Side-chain swaps in a nanobody against an Anaerofustis glutaredoxin domain protein

The target was a glutaredoxin domain-containing protein from Anaerofustis.

Target sequence: MKVTIYGMHKCINCRETMELFDSKKISYDFIEITDSTTTMKEFLKYRDNEKLFEEVKKENKIGIPFFVFEDGFKTLDIDKAINVIENN

Starting nanobody, numbered sequentially along the chain: QVQLVESGGGLVQAGGSLRLSCAASGSISSKSNMGWYRQAPGKQRELVATIYTGGYTLYADSVKGRFTISRDNAKNTVYLQMNSLKPEDTAVYYCRHYSRYGDDTDPYWGQGTQVTVSS

Here is the predicted structure of the unmutated complex.
Amino acid sequence: MKVTIYGMHKCINCRETMELFDSKKISYDFIEITDSTTTMKEFLKYRDNEKLFEEVKKENKIGIPFFVFEDGFKTLDIDKAINVIENN
Amino acid sequence: QVQLVESGGGLVQAGGSLRLSCAASGSISSKSNMGWYRQAPGKQRELVATIYTGGYTLYADSVKGRFTISRDNAKNTVYLQMNSLKPEDTAVYYCRHYSRYGDDTDPYWGQGTQVTVSS
């Protein structure tokens, strides 16, 4: 199952995620949210509207890496993302 | 807020072993990832190993097969067993908490523990 990761290359957590996915041979698309206003707006559409970002916003965090699956599943939790990939 | 205290560093001969410990305070054991980073003089801080809540581990290529990360949730502690140490492993080693939100650096790096490997 294909997964899209919204994040930043300068974010340590995002780099760890890509290293883990690469080591497990997991295919993914990485979207650098600072590449353009278009990619930033794509990310902010989720961050502003999805319930899973409520605690992120309360704590003044960006909410990356953010995982979006083709079937509509979305998570901030890398373990949940891996579980979906490996048990699908 | 999580506080992290690293220990177990020291001076060791090449080929030797050390075991680092990181004691964490707070309720982090079941929903947190824990990891080790290191910083050699004049270099950027780099990932050494991470252990995720699901039990998955990630190692830097330079330490694979020599280092083992583990955790004891009852003691709220993460360990790094370092075997076959090399002079290039010389660095300050820092423990890190990886929050469930995934995006932010923990604003509280510990003071670290020095590991010095002599040839």

All structures and binding effects described here were computed from modelled complexes, not measured.

The first mutant carried R100N, in CDR3. Following this swap, the nanobody was predicted to bind the target far more tightly. The arginine had found no steady partner, whereas the asparagine hydrogen-bonded to target D77 and D79. A short, neutral amide apparently fitted this acidic pair better than a long, positive side chain. Binder K31 also gained a salt bridge to target D77, and the mutant became the running best.

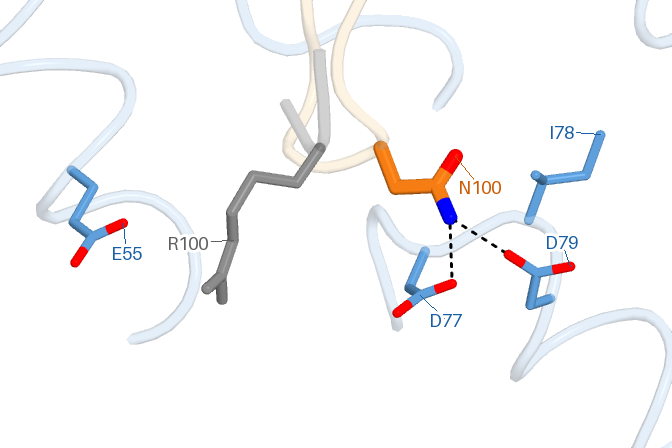
R100N near target E55, D77, I78 and D79, with the old side chain gray, the new one orange and target residues blue. These views use one predicted model apiece and draw its polar contacts as dashes; the text follows the consensus of the predictions, so the two can differ.

In silico, the CDR2 swap T53R lowered the expected affinity. The threonine had only grazed target D79, and the arginine formed salt bridges with both D77 and D79. However, binder K31 lost its own bridge to target D77, so the arginine may have been competing for a partner already in use. The running best kept its threonine.

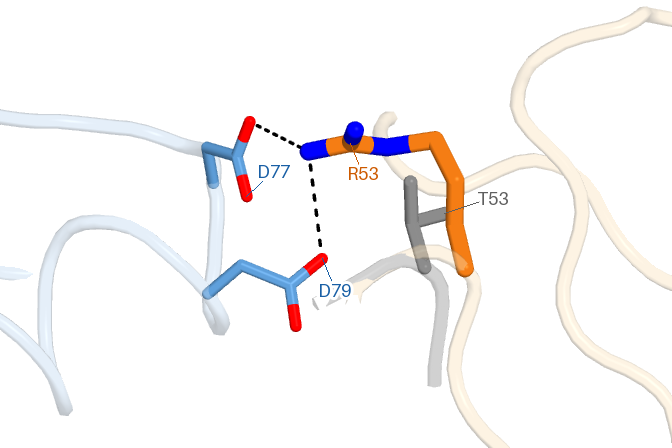
T53R beside target D77 and D79.

At the same position, T53S had a positive effect on predicted binding. Serine turned the glancing contact with target D79 into a hydrogen bond. It keeps threonine's hydroxyl but lacks the methyl group, which probably left it freer to point at the carboxylate. The swap was carried forward.

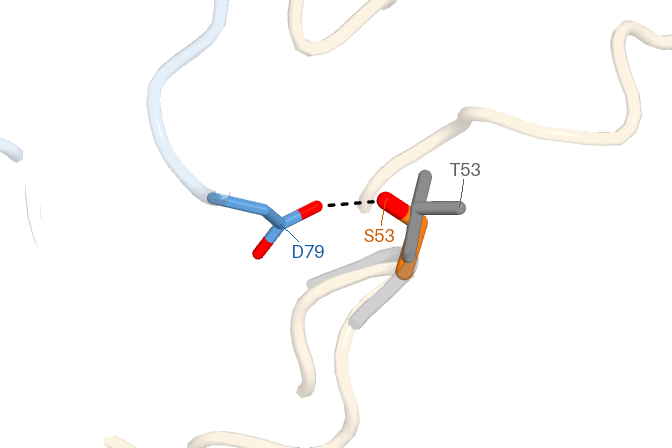
T53S beside target D79.

With Y56H, also in CDR2, the nanobody ranked above the running best as a predicted binder. The tyrosine had rested against target K24, I82 and E86, with a hydrogen bond to E86. Histidine stayed against K24 and I82 and hydrogen-bonded to K24 instead. The smaller polar ring may have suited this helical surface better, although binder R96 lost its salt bridge to target E16. H56 joined the running best.

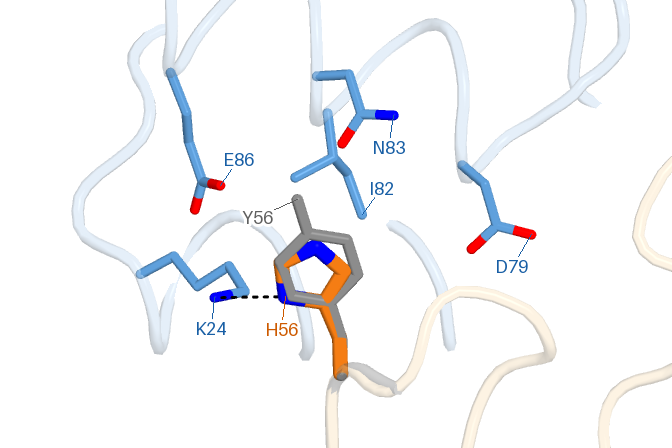
Y56H among target K24, D79, I82, N83 and E86.

When D104A was made in CDR3, modelled binding was far poorer. The aspartate had lain against target K61, I62 and I64 and hydrogen-bonded to the backbone of I62 and G63. Alanine, whose side chain cannot make such bonds, merely brushed target C11 and I12. Binder N100 and Y101 lost contacts too, suggesting that the aspartate had helped position the whole loop. D104 was retained.

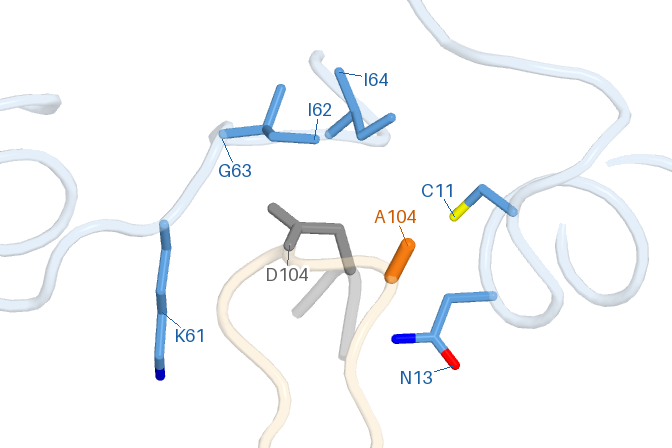
D104A with target C11, N13 and K61 through I64.

Judged against the running best, the CDR3 mutant Y98R had a far looser predicted hold on the target. The tyrosine had leaned on target N13 and hydrogen-bonded to E16. Arginine looked good locally, with a hydrogen bond to N13 and a salt bridge to E16. Elsewhere, though, binder Y37 left target I12, binder Y101 left target V56, and binder N100 lost its backbone bond to target I78. The aromatic ring may have supported a fit that a flexible chain could not, and the swap was dropped.

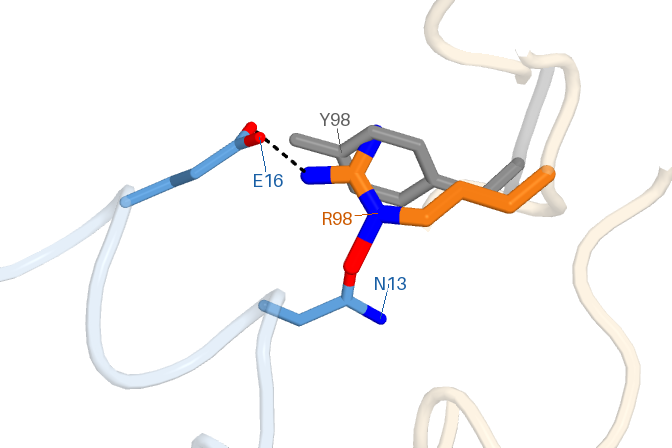
Y98R beside target N13 and E16.

Following N100D, the nanobody was expected to bind far less tightly. The asparagine had hydrogen-bonded to target D77 and D79, while its backbone paired with that of I78. Aspartate has almost the same shape, but it lost these bonds and set a negative charge close to D79. Repulsion and the missing amide donor together probably explained the drop, and N100 stayed.

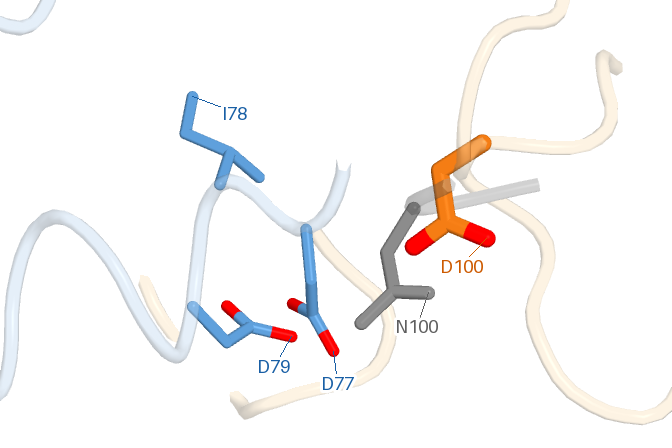
N100D facing target D77, I78 and D79.

In silico, K31S+Y98W+P107A raised the predicted affinity. In CDR1, K31S gave up the salt bridge to target D77, and in CDR3, P107A gave up contact with target I12. Neither new residue found a steady partner. Tryptophan at binder position 98 kept an aromatic ring against target N13 and hydrogen-bonded to it, in place of the tyrosine's bond to E16. Meanwhile, binder Y37 and L58 settled against target E16 as binder T50 and Y52 lost contacts with it. No swap was tested alone, so none could take the credit, and all three entered the running best.

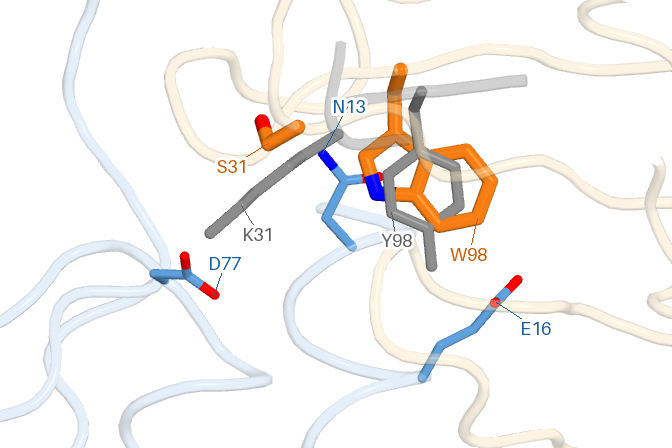
Y98W and K31S with target N13, E16 and D77.

The computed effect of Y52E+G54N+N100Y on binding was strongly negative. In CDR2, Y52 had covered target L20 and I78, and the backbone of binder G54 had bonded to target D79. In CDR3, N100 had bonded to target D77. The mutant could not be placed on the target with confidence, so its contacts were unknown. Putting a charge against a hydrophobic patch was one plausible cause, but the blame could not be divided. None of the swaps was kept.

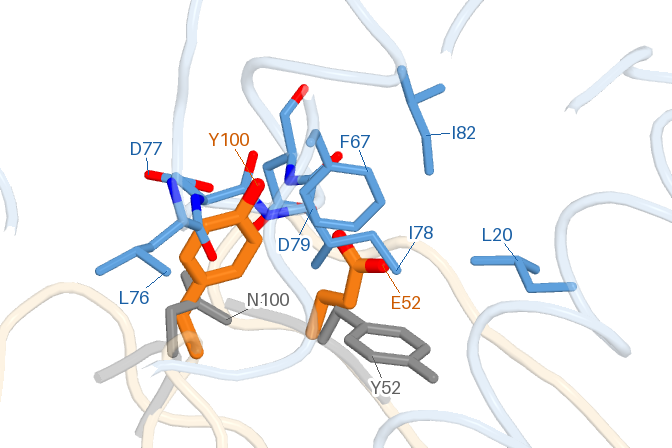
Y52E and N100Y laid onto the earlier design's pose, near target L20, D77, I78 and D79.

With G54S+L58N+Y101F, the nanobody ranked far below the running best in predicted binding. Binder S54 hydrogen-bonded to target D79, as the glycine backbone had. Binder L58 had spanned target E16, E19 and L20, while the asparagine kept only L20 and added a bond to S23. At binder position 101, phenylalanine stayed on target L76 but traded V56 for D77. Several hydrogen bonds appeared elsewhere, yet the one from binder T50 to target E16 disappeared. This mutant alone could not show which swap was costly, and it was set aside.

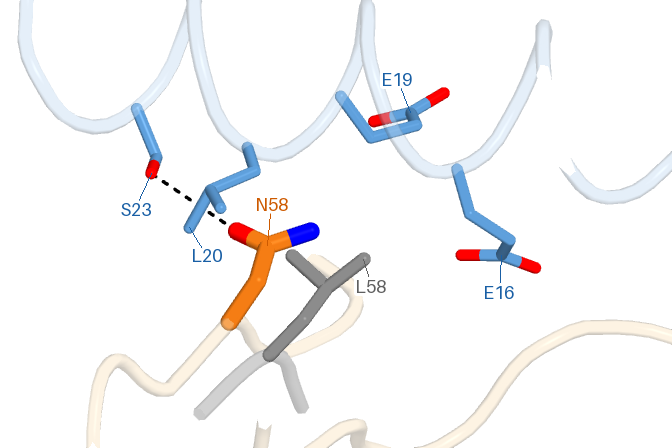
L58N, from the triple mutant, with target E16, E19, L20 and S23.

When the CDR2 swap L58N was made alone, binding was predicted to be poorer. The asparagine again held on to target L20 but not E16 or E19, and binder T50 again lost its bond to target E16. Leucine's nonpolar branches probably covered this helix face better than an amide could. The loss was smaller than in the triple mutant, suggesting that one or both of the other swaps had added to it. L58 remained.

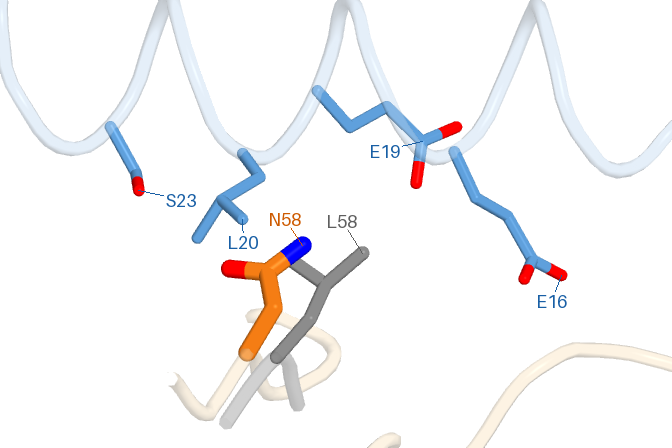
L58N alone, with target E16, E19, L20 and S23.

Compared with the running best, the CDR3 mutant Y101E had a looser modelled hold. The tyrosine had rested on target V56 and L76, whereas glutamate only skimmed V56, K61 and G63. Those two hydrophobic residues likely favored a broad ring over a carboxylate, and the nearby lysine supplied no salt bridge in return. The tyrosine was kept.

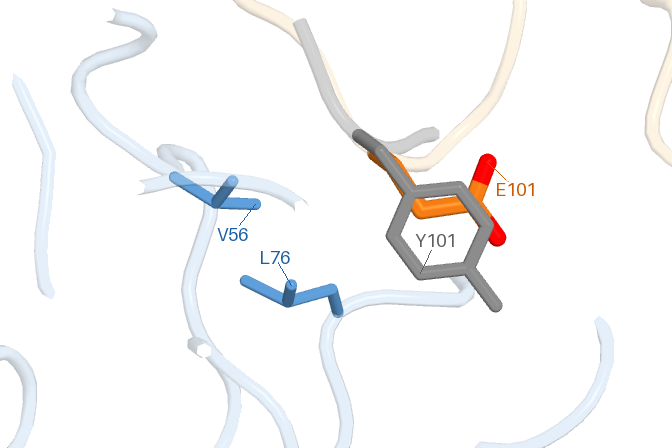
Y101E beside target V56 and L76.

Following Y52R in CDR2, the nanobody was predicted to bind much less tightly. The tyrosine had bridged target L20 and I78. Arginine kept I78 and gained a salt bridge to D79 but let go of L20, and binder Y37, L47 and T50 all lost contacts with target E16. As at binder positions 53 and 98, a new salt bridge seemed unable to repay the disturbance around it, so Y52 stayed.

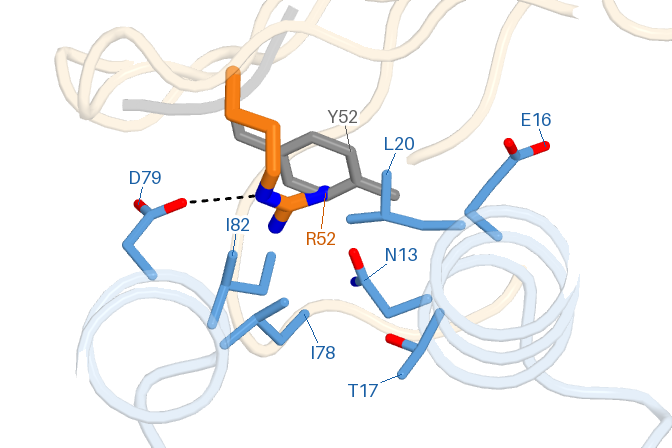
Y52R with target residues including E16, L20, I78 and D79.

In silico, D104N reduced the expected affinity. In the running best of this stage, the aspartate lay against target C11 and I12. Asparagine preserved both contacts and added hydrogen bonds to the backbone of target K10 and I12, so the contacts did not explain the loss. Since alanine had also fared badly, the negative charge itself may have mattered. The swap was not kept.

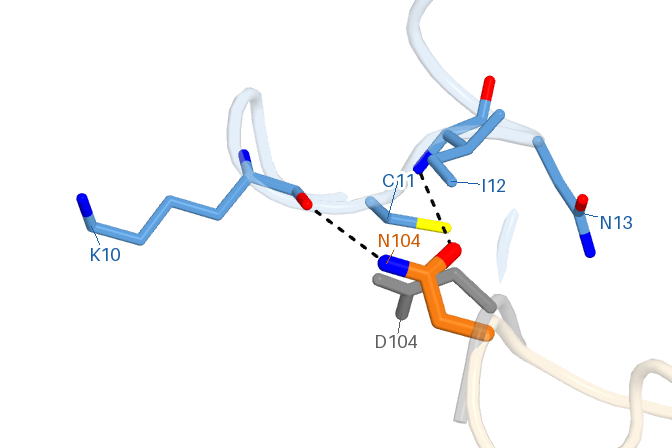
D104N alongside target K10, C11, I12 and N13.

The effect of R96F, at the base of CDR3, on predicted binding was strongly negative. The arginine had touched target I12 and hydrogen-bonded to N13. Phenylalanine touched I12 and E16 but offered no donor for N13, which also lost its bond to the backbone of binder G102. Broken polar links to target N13 were a likely cause, and the running best retained R96.

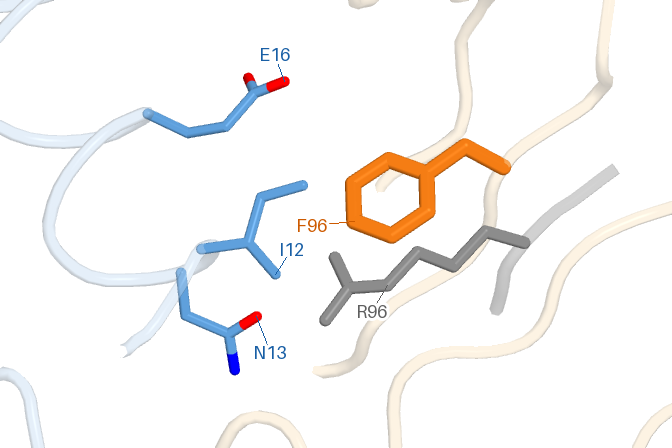
R96F with target I12, N13 and E16.

With D103V in CDR3, the nanobody fell below the running best as a predicted binder. The aspartate had made only faint contact with target C11, N13, I62 and I64. Valine leaned on target K61 and bonded to N13 through its backbone, but binder G102 lost its bond to that residue and binder D104 slipped off target I12. The branched side chain may have shifted the loop, and the aspartate stayed.

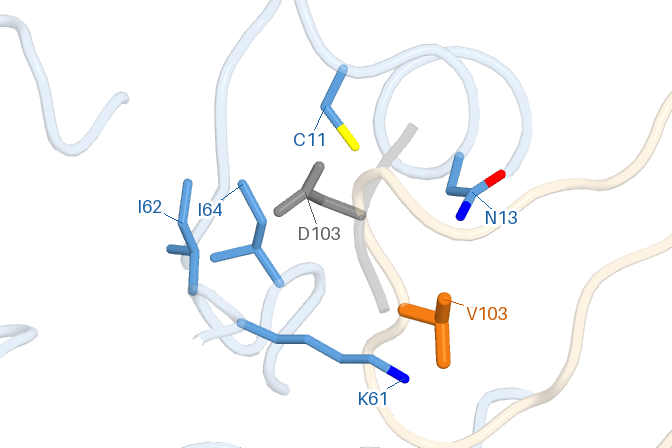
D103V among target C11, N13, K61, I62 and I64.

When T57A was made in CDR2, computed binding was comparable to that of the running best. Threonine and alanine both just brushed target L20, so the removed atoms probably contributed little to the interface. The swap was not carried forward.

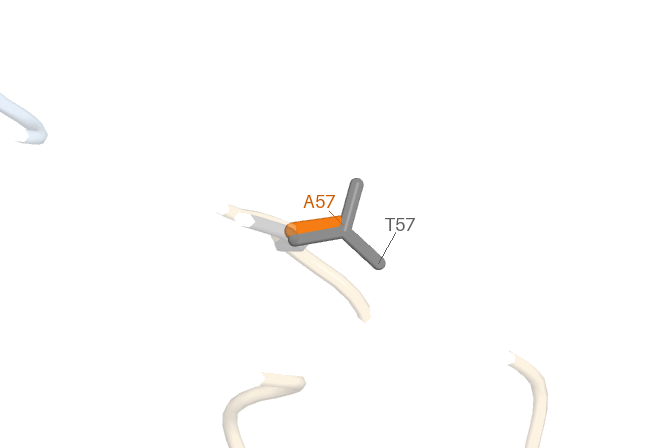
T57A, with no target residue close enough to be drawn.

The best design overall carried K31S+T53S+Y56H+Y98W+R100N+P107A. It was predicted to bind far better than the starting nanobody, and its interface was modelled with confidence.

Final sequence: QVQLVESGGGLVQAGGSLRLSCAASGSISSSSNMGWYRQAPGKQRELVATIYSGGHTLYADSVKGRFTISRDNAKNTVYLQMNSLKPEDTAVYYCRHWSNYGDDTDAYWGQGTQVTVSS

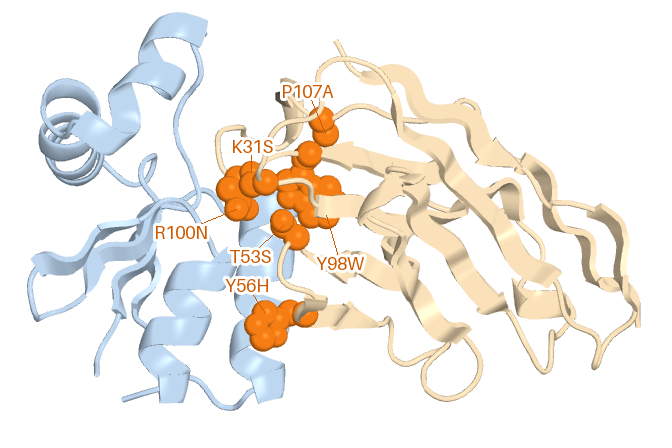
The whole final complex, with the target pale blue, the binder pale orange and side chains that differ from the start as orange spheres.

Opposite target D77 and D79, the predictions favored small, neutral hydrogen-bonding residues: above all asparagine at binder position 100, along with serine at 53. They favored aromatic or nonpolar cover where binder Y52 met target L20 and I78, binder L58 crossed target E16, E19 and L20, and binder Y101 met target V56 and L76. Histidine was preferred to tyrosine at binder position 56, beside target K24 and I82. Around target C11, I12 and N13, the favored binder had arginine at 96, an aromatic ring at 98 and aspartates at 103 and 104, while its Y37, L47 and T50 held target E16.

The predictions argued against acidic side chains at binder positions 100 and 101, an amide at 58, and removing the charged residues at 96, 103 or 104. They also disfavored arginine at 52, 53 and 98, although each formed a salt bridge. On this acidic surface, a side chain that preserved its neighbors' contacts appeared to be worth more than one that simply brought the opposite charge.